Engineer: The target is the DUF4489 domain-containing protein from Polycladospora coralii: MKPIYKNTILSQQICGTTYEPLSQENLQKKDAPIRLAQVEIDTAGLSRIKTKIVYSNFISLSLGKDALIDLTFRLTKRKKTADNKSEMNTRLEHWNLISEASTIVIDDTITPFQLRFFDQSRVSNEKKIIYMIDLNRIITRNASYKIVNQSMTALITNEPQ

The starting minibinder is: NNINILGQQILIFIPLPLPSDDPDEPDISVVRADVFARLRVERKDGTIVDEDRSVEFEIRVPADASSEEVRAAVKARARELLQ

A model of the two together, with the target as the first chain:
Amino acid sequence: MKPIYKNTILSQQICGTTYEPLSQENLQKKDAPIRLAQVEIDTAGLSRIKTKIVYSNFISLSLGKDALIDLTFRLTKRKKTADNKSEMNTRLEHWNLISEASTIVIDDTITPFQLRFFDQSRVSNEKKIIYMIDLNRIITRNASYKIVNQSMTALITNEPQ
Amino acid sequence: NNINILGQQILIFIPLPLPSDDPDEPDISVVRADVFARLRVERKDGTIVDEDRSVEFEIRVPADASSEEVRAAVKARARELLQ
Repeated sequence: MKPIYKNTILSQQICGTTYEPLSQENLQKKDAPIRLAQVEIDTAGLSRIKTKIVYSNFISLSLGKDALIDLTFRLTKRKKTADNKSEMNTRLEHWNLISEASTIVIDDTITPFQLRFFDQSRVSNEKKIIYMIDLNRIITRNASYKIVNQSMTALITNEPQ
Repeated sequence: NNINILGQQILIFIPLPLPSDDPDEPDISVVRADVFARLRVERKDGTIVDEDRSVEFEIRVPADASSEEVRAAVKARARELLQ
């Protein structure tokens, strides 16, 4: 039987952890930032990683007269060394959901929301890379929201040097 | 036609700013926005119709722009494109 030599690009998909956010009434200004989701990547033995992050949810909105909702979502990357003695945190991107109404809007709406992010990491002495989605800032006026049905995944490709 | 915006939902995507290679030029944030709006349109024949319209666009703002400045710029551009 002949051995097969291949330049192998290994890919794997990792399902993240999602945290059920509290209703609007339980999410006060002082309670931000709120962790919505994270995914941990074990990087032992890896050197060059391409990562696709997909985070999705549904956002239920109820808007009154002259309503405003302004939500800030933030993606952060954390690297941990093998000895757990140091961490590096990097803000990657942030997104705002802003909803306004100039008249009374009675009907609740449900809007799908999806974030896609592509990243590259060079791993030297890191044990873990963690990607985190936070609800970092919440502004509401005459409006309420609820974030439901969250999902976060990472597709990781380890490229040979 | 007369167009009134009844309500809108705006997604604003703010990536990390691209650093300038020229120290004399400010850092720029290329902000992408998706706007969904419900409009009330009075047509020339006098009929009134509610419509949903969507626009997607990018704007360039200074990297140090406040969130209020970014929101205002996005809304101004959206108003231009929705008409």

Analyst: All the structures and outcomes here are computed, and none has been confirmed by experiment.

Engineer: The first round is L16I/K75P. Binder L16 rests against target L92, and binder K75 forms a salt bridge with target E100. What happens?

Analyst: The variant ranks far lower, so the starting design remains the parent sequence, the one to beat. No reliable bound pose emerges. Proline probably disrupts the helix around position 75 besides removing the charge, though L16I may contribute too.

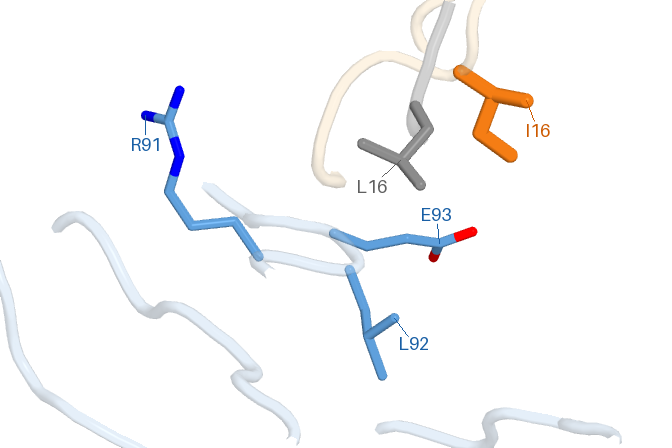
L16I near target R91, L92 and E93, overlaid on the parent's pose, with the old side chain gray, the new one orange and target residues blue. Here and below, any dashes link polar atoms that lie close in one sampled model; the discussion ignores those that don't recur across predictions.

Engineer: What about I12V? In the binder's first strand, I12 pairs backbone to backbone with target N96.

Analyst: It ranks about level, and the parent sequence stays. Valine keeps the pairing, although binder L11 and P15 lose contact with target L97 and E93, respectively. Position 12 seems to contribute mainly through its backbone.

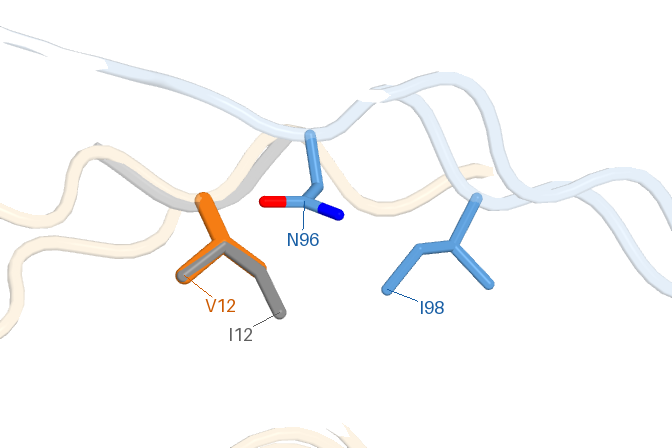
I12V beside target N96 and I98.

Engineer: Next is Q8R/I14V. Binder Q8 hydrogen-bonds with target S99 and pairs with the E100 backbone, while I14 pairs with and leans on target H94.

Analyst: This is computed to be favorable and becomes the parent sequence. R8 keeps the backbone pairing, lies against E100 and adds a salt bridge to it. V14 makes the same contacts as isoleucine. The new charge pair is the likelier explanation, but neither substitution is tested alone.

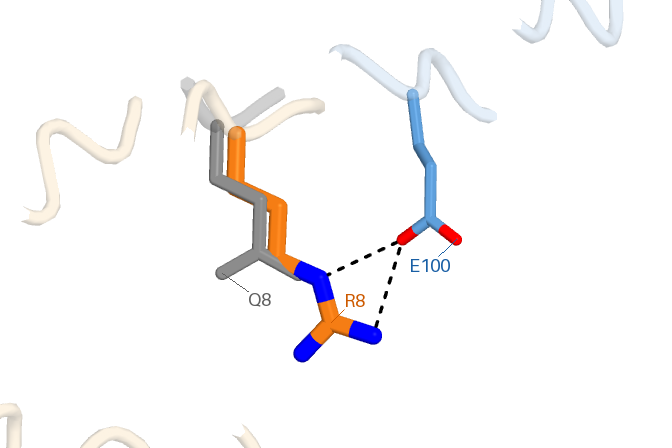
Q8R beside target E100.

Engineer: How does R71F/K75M fare? On the binder's helix, R71 has a salt bridge to target D70, hydrogen-bonds to N96 and touches I98. K75 pairs with target E100.

Analyst: It is far inferior by the score and is dropped. F71 retains only the I98 contact, and M75 finds no lasting partner. A few new contacts along the binder's strand apparently cannot make up for two salt bridges lost from this acidic surface.

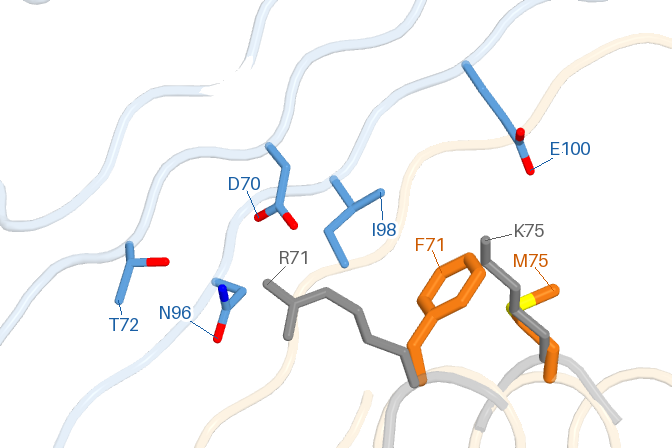
R71F/K75M with target D70, T72, N96, I98 and E100.

Engineer: And L16F/K75A? Binder L16 sits against target L92, and K75 has its bridge to target E100.

Analyst: That ranks lower, leaving the parent sequence in place. F16 spreads across target R91, L92, E93 and H94, but A75 makes no stable contact and binder P15 leaves E93. The lost bridge may outweigh the broader packing, or the ring itself may fit poorly.

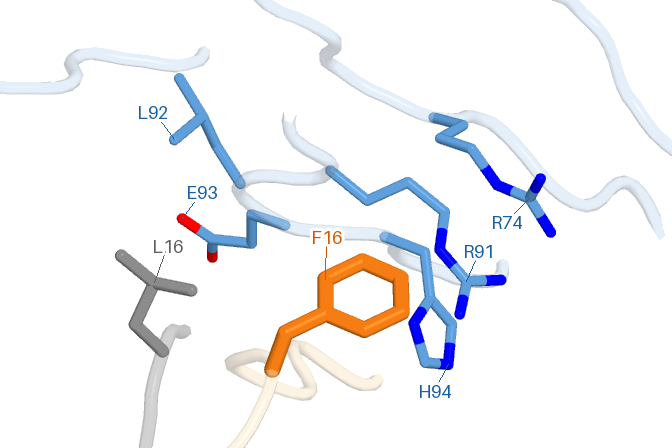
L16F with target R74, R91, L92, E93 and H94.

Engineer: The next round is P15H/L16M, in the loop after the binder's strand. P15 touches target E93, and L16 touches L92.

Analyst: The pair is computed to be unfavorable and is not kept. H15 only grazes target H94 and W95, while M16 lies against E93 and H94 and pairs with the H94 backbone. The binder shifts, with R8 replacing L6 opposite target S102. That altered strand alignment may be a poorer fit.

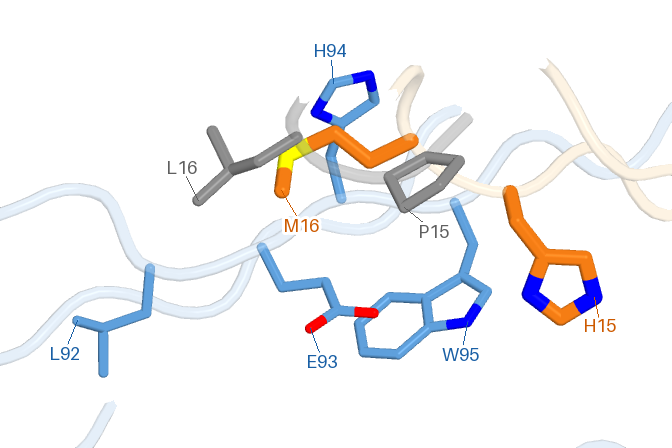
P15H/L16M with target L92, E93, H94 and W95, the earlier binder overlaid on the variant's pose.

Engineer: What does P15H do alone, starting from that same proline against target E93?

Analyst: It ranks far lower and is discarded. H15 hardly reaches E93. The binder's helix also trades partners: K75 leaves target E100 for D70 and I98, R71 loses I98, and E68 gains a bridge to target R137. Proline's rigidity may help set the loop's shape. Methionine at 16 seems to have softened the loss in the previous round.

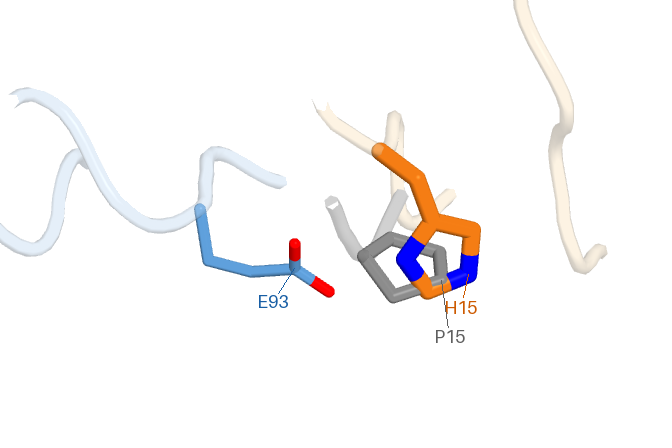
P15H beside target E93.

Engineer: Then comes L11I. Binder L11 nestles against target L97 and F113.

Analyst: The score is essentially unchanged, and leucine stays. Isoleucine touches the same two residues, so this hydrophobic patch appears to accept either shape.

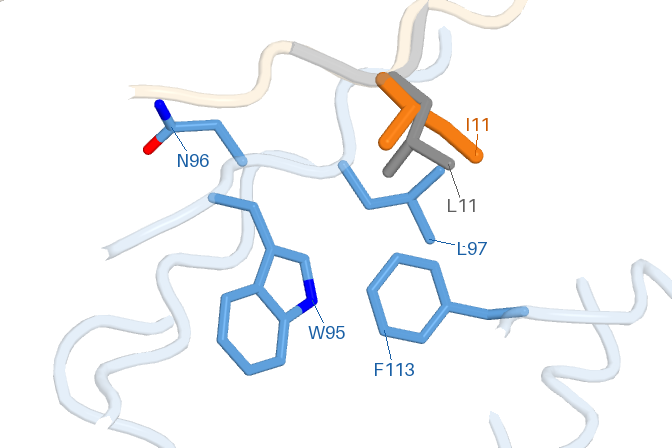
L11I with target W95, N96, L97 and F113.

Engineer: What about Q9M/V14Q? Binder Q9 touches target L97 and T111 and hydrogen-bonds to T111. V14 pairs with and rests on target H94.

Analyst: It ranks roughly even with the parent sequence, which is retained. The binder slides, so M9 now pairs with target E100 and binder G7 with S102. Q14 hydrogen-bonds to target E93 and W95, and R8 forms a salt bridge with target D107. The new alignment seems to recover about as much as it gives up.

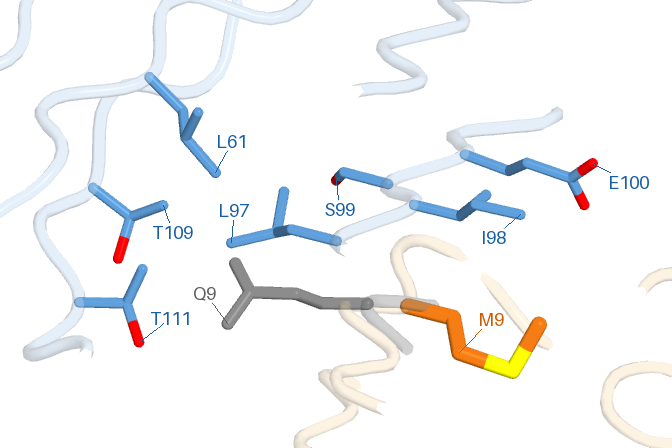
Q9M with target L61, L97, I98, S99, E100, T109 and T111.

Engineer: How about F13H? In the parent sequence, binder F13 lies against target F113.

Analyst: It is superior by the score, so H13 is carried forward. Histidine hydrogen-bonds to target E93 and packs against W95. Binder L16 gains a backbone hydrogen bond to E93 and E68 bridges to target R137, while P15 loses its E93 contact. A polar ring probably suits a spot flanked by an acid and an aromatic residue, since it can engage both.

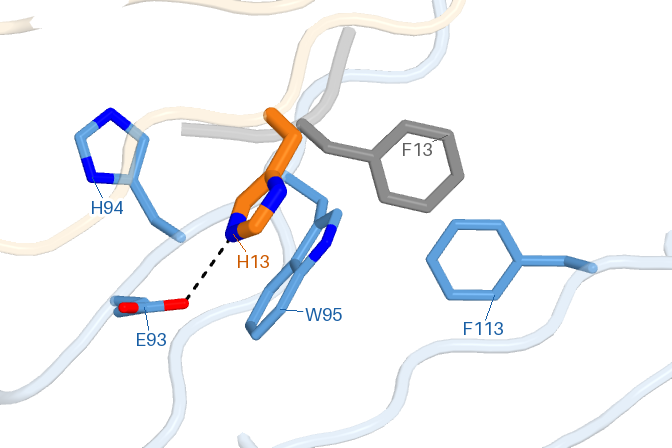
F13H with target E93, H94, W95 and F113.

Engineer: Next is L6F/V14A. Binder L6 pairs with the backbone of target S102, and V14 pairs with and packs against H94.

Analyst: The result is computed to be strongly unfavorable, and neither is kept. Both backbone pairings survive, and A14 still touches H94. However, binder H13 and Q9 lose their hydrogen bonds to target E93 and T111, gaining others to W95 and S99. These swaps hardly explain so large a drop. Alanine favors strands less than valine does, but F6 could equally be responsible.

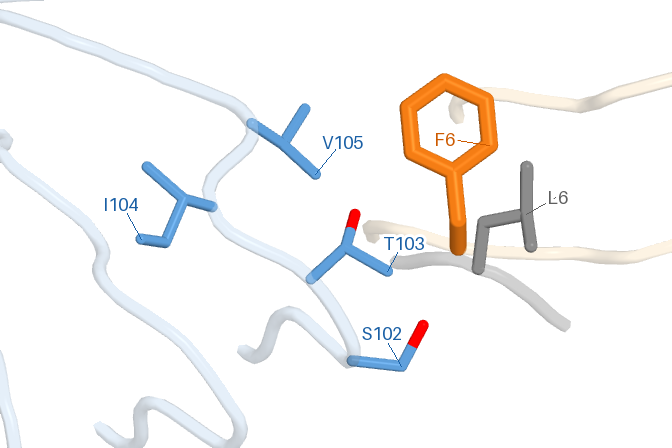
L6F with target S102, T103, I104 and V105.

Engineer: And I12F/R71Q? Binder I12 pairs with target N96. R71 bridges to target D70 and touches I98, but also sits near the positive R137.

Analyst: The ranking barely moves, and the parent sequence stands. F12 keeps the pairing and adds packing against N96. Q71 hydrogen-bonds to D70 and still touches I98, while binder E68 loses its bridge to R137. Glutamine may offset the weaker D70 interaction by avoiding repulsion from R137, though F12 could also compensate.

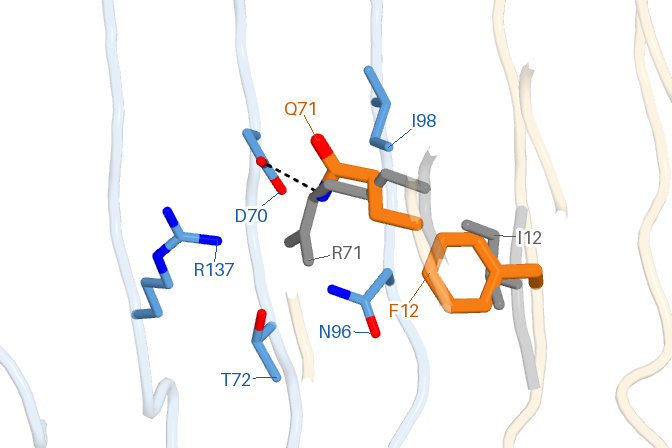
I12F/R71Q with target D70, T72, N96, I98 and R137.

Engineer: What of I12M/E68Q? Binder I12 has its backbone pairing with target N96, and E68 has the salt bridge to target R137.

Analyst: This is neutral by the score and is not adopted. M12 pairs with and touches N96, whereas Q68 has no consistent partner. The R137 bridge looks dispensable, unless methionine's packing hides its loss.

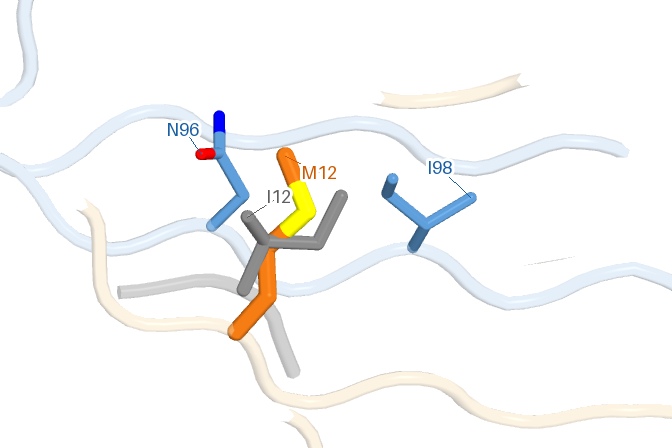
I12M beside target N96 and I98.

Engineer: The next round is Q9P. Binder Q9 touches target L97 and hydrogen-bonds to T111.

Analyst: It ranks far lower and is set aside. P9 merely rests on T111. Binder L6 and R8 lose their backbone pairings with target S102 and E100, and G7 pairs with E100 instead. Proline lacks an amide hydrogen and restricts the backbone, so it probably distorts this end of the strand.

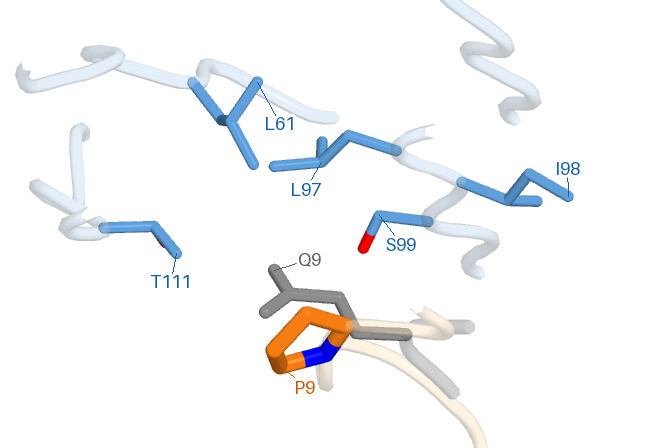
Q9P with target L61, L97, I98, S99 and T111.

Engineer: How does L16I/R71E do? Binder L16 touches target L92 and E93, with a backbone hydrogen bond to E93. R71 bridges to target D70 and touches I98, close to R137.

Analyst: It is far inferior by the score, so the parent sequence holds. I16 has no persistent contact. E71 bridges to R137 and hydrogen-bonds to target N96, but sits near the like-charged D70. The binder shifts, and R8 and I12 lose their backbone pairings. Charge repulsion and a poor fit for isoleucine are both plausible causes.

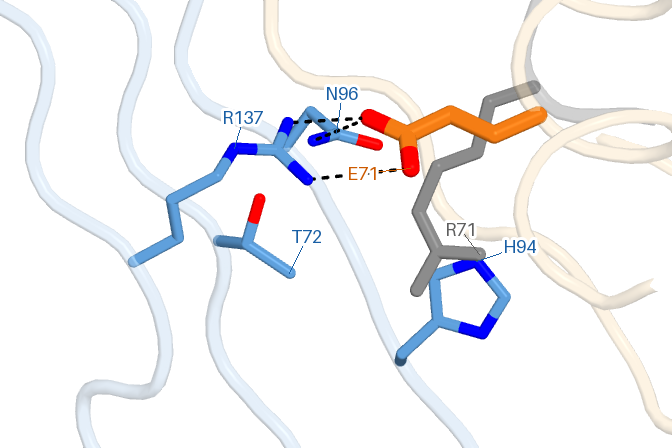
R71E with target T72, H94, N96 and R137, the earlier binder overlaid on the variant's pose.

Engineer: Which design is best overall?

Analyst: The one carrying Q8R/F13H/I14V, which ranks far higher than the start and has a confidently predicted interface: NNINILGRQILIHVPLPLPSDDPDEPDISVVRADVFARLRVERKDGTIVDEDRSVEFEIRVPADASSEEVRAAVKARARELLQ

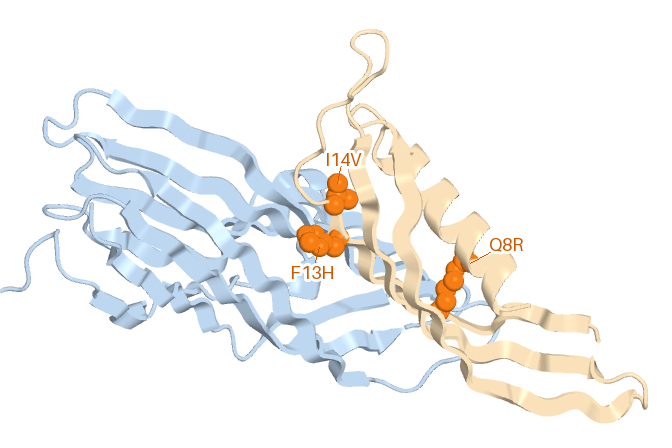
The final complex, with the target pale blue, the binder pale orange and the substituted side chains as orange spheres.

Engineer: So what does this target want from a binder?

Analyst: The predictions favor a strand that extends the target's sheet, with binder positions 6, 8, 10, 12 and 14 pairing with target S102, E100, I98, N96 and H94. Along it, they favor histidine at 13 for target E93 and W95, and the combination of arginine at 8, facing E100, with valine at 14. Position 11 takes leucine or isoleucine against target F113, and 12 appears to tolerate varied hydrophobic side chains.

On the binder's helix, they favor lysine at 75 for target E100 and a hydrogen-bond donor at 71 for D70, while the charge at 68 seems optional. In the loop, they favor keeping P15 and L16. Every variant replacing L16 or K75 ranks lower, although each carries a second substitution.

The clearest things to avoid are proline at 9 and histidine at 15. Proline at 75, phenylalanine or glutamate at 71, and L6F/V14A are also suspect, on the evidence of paired substitutions alone.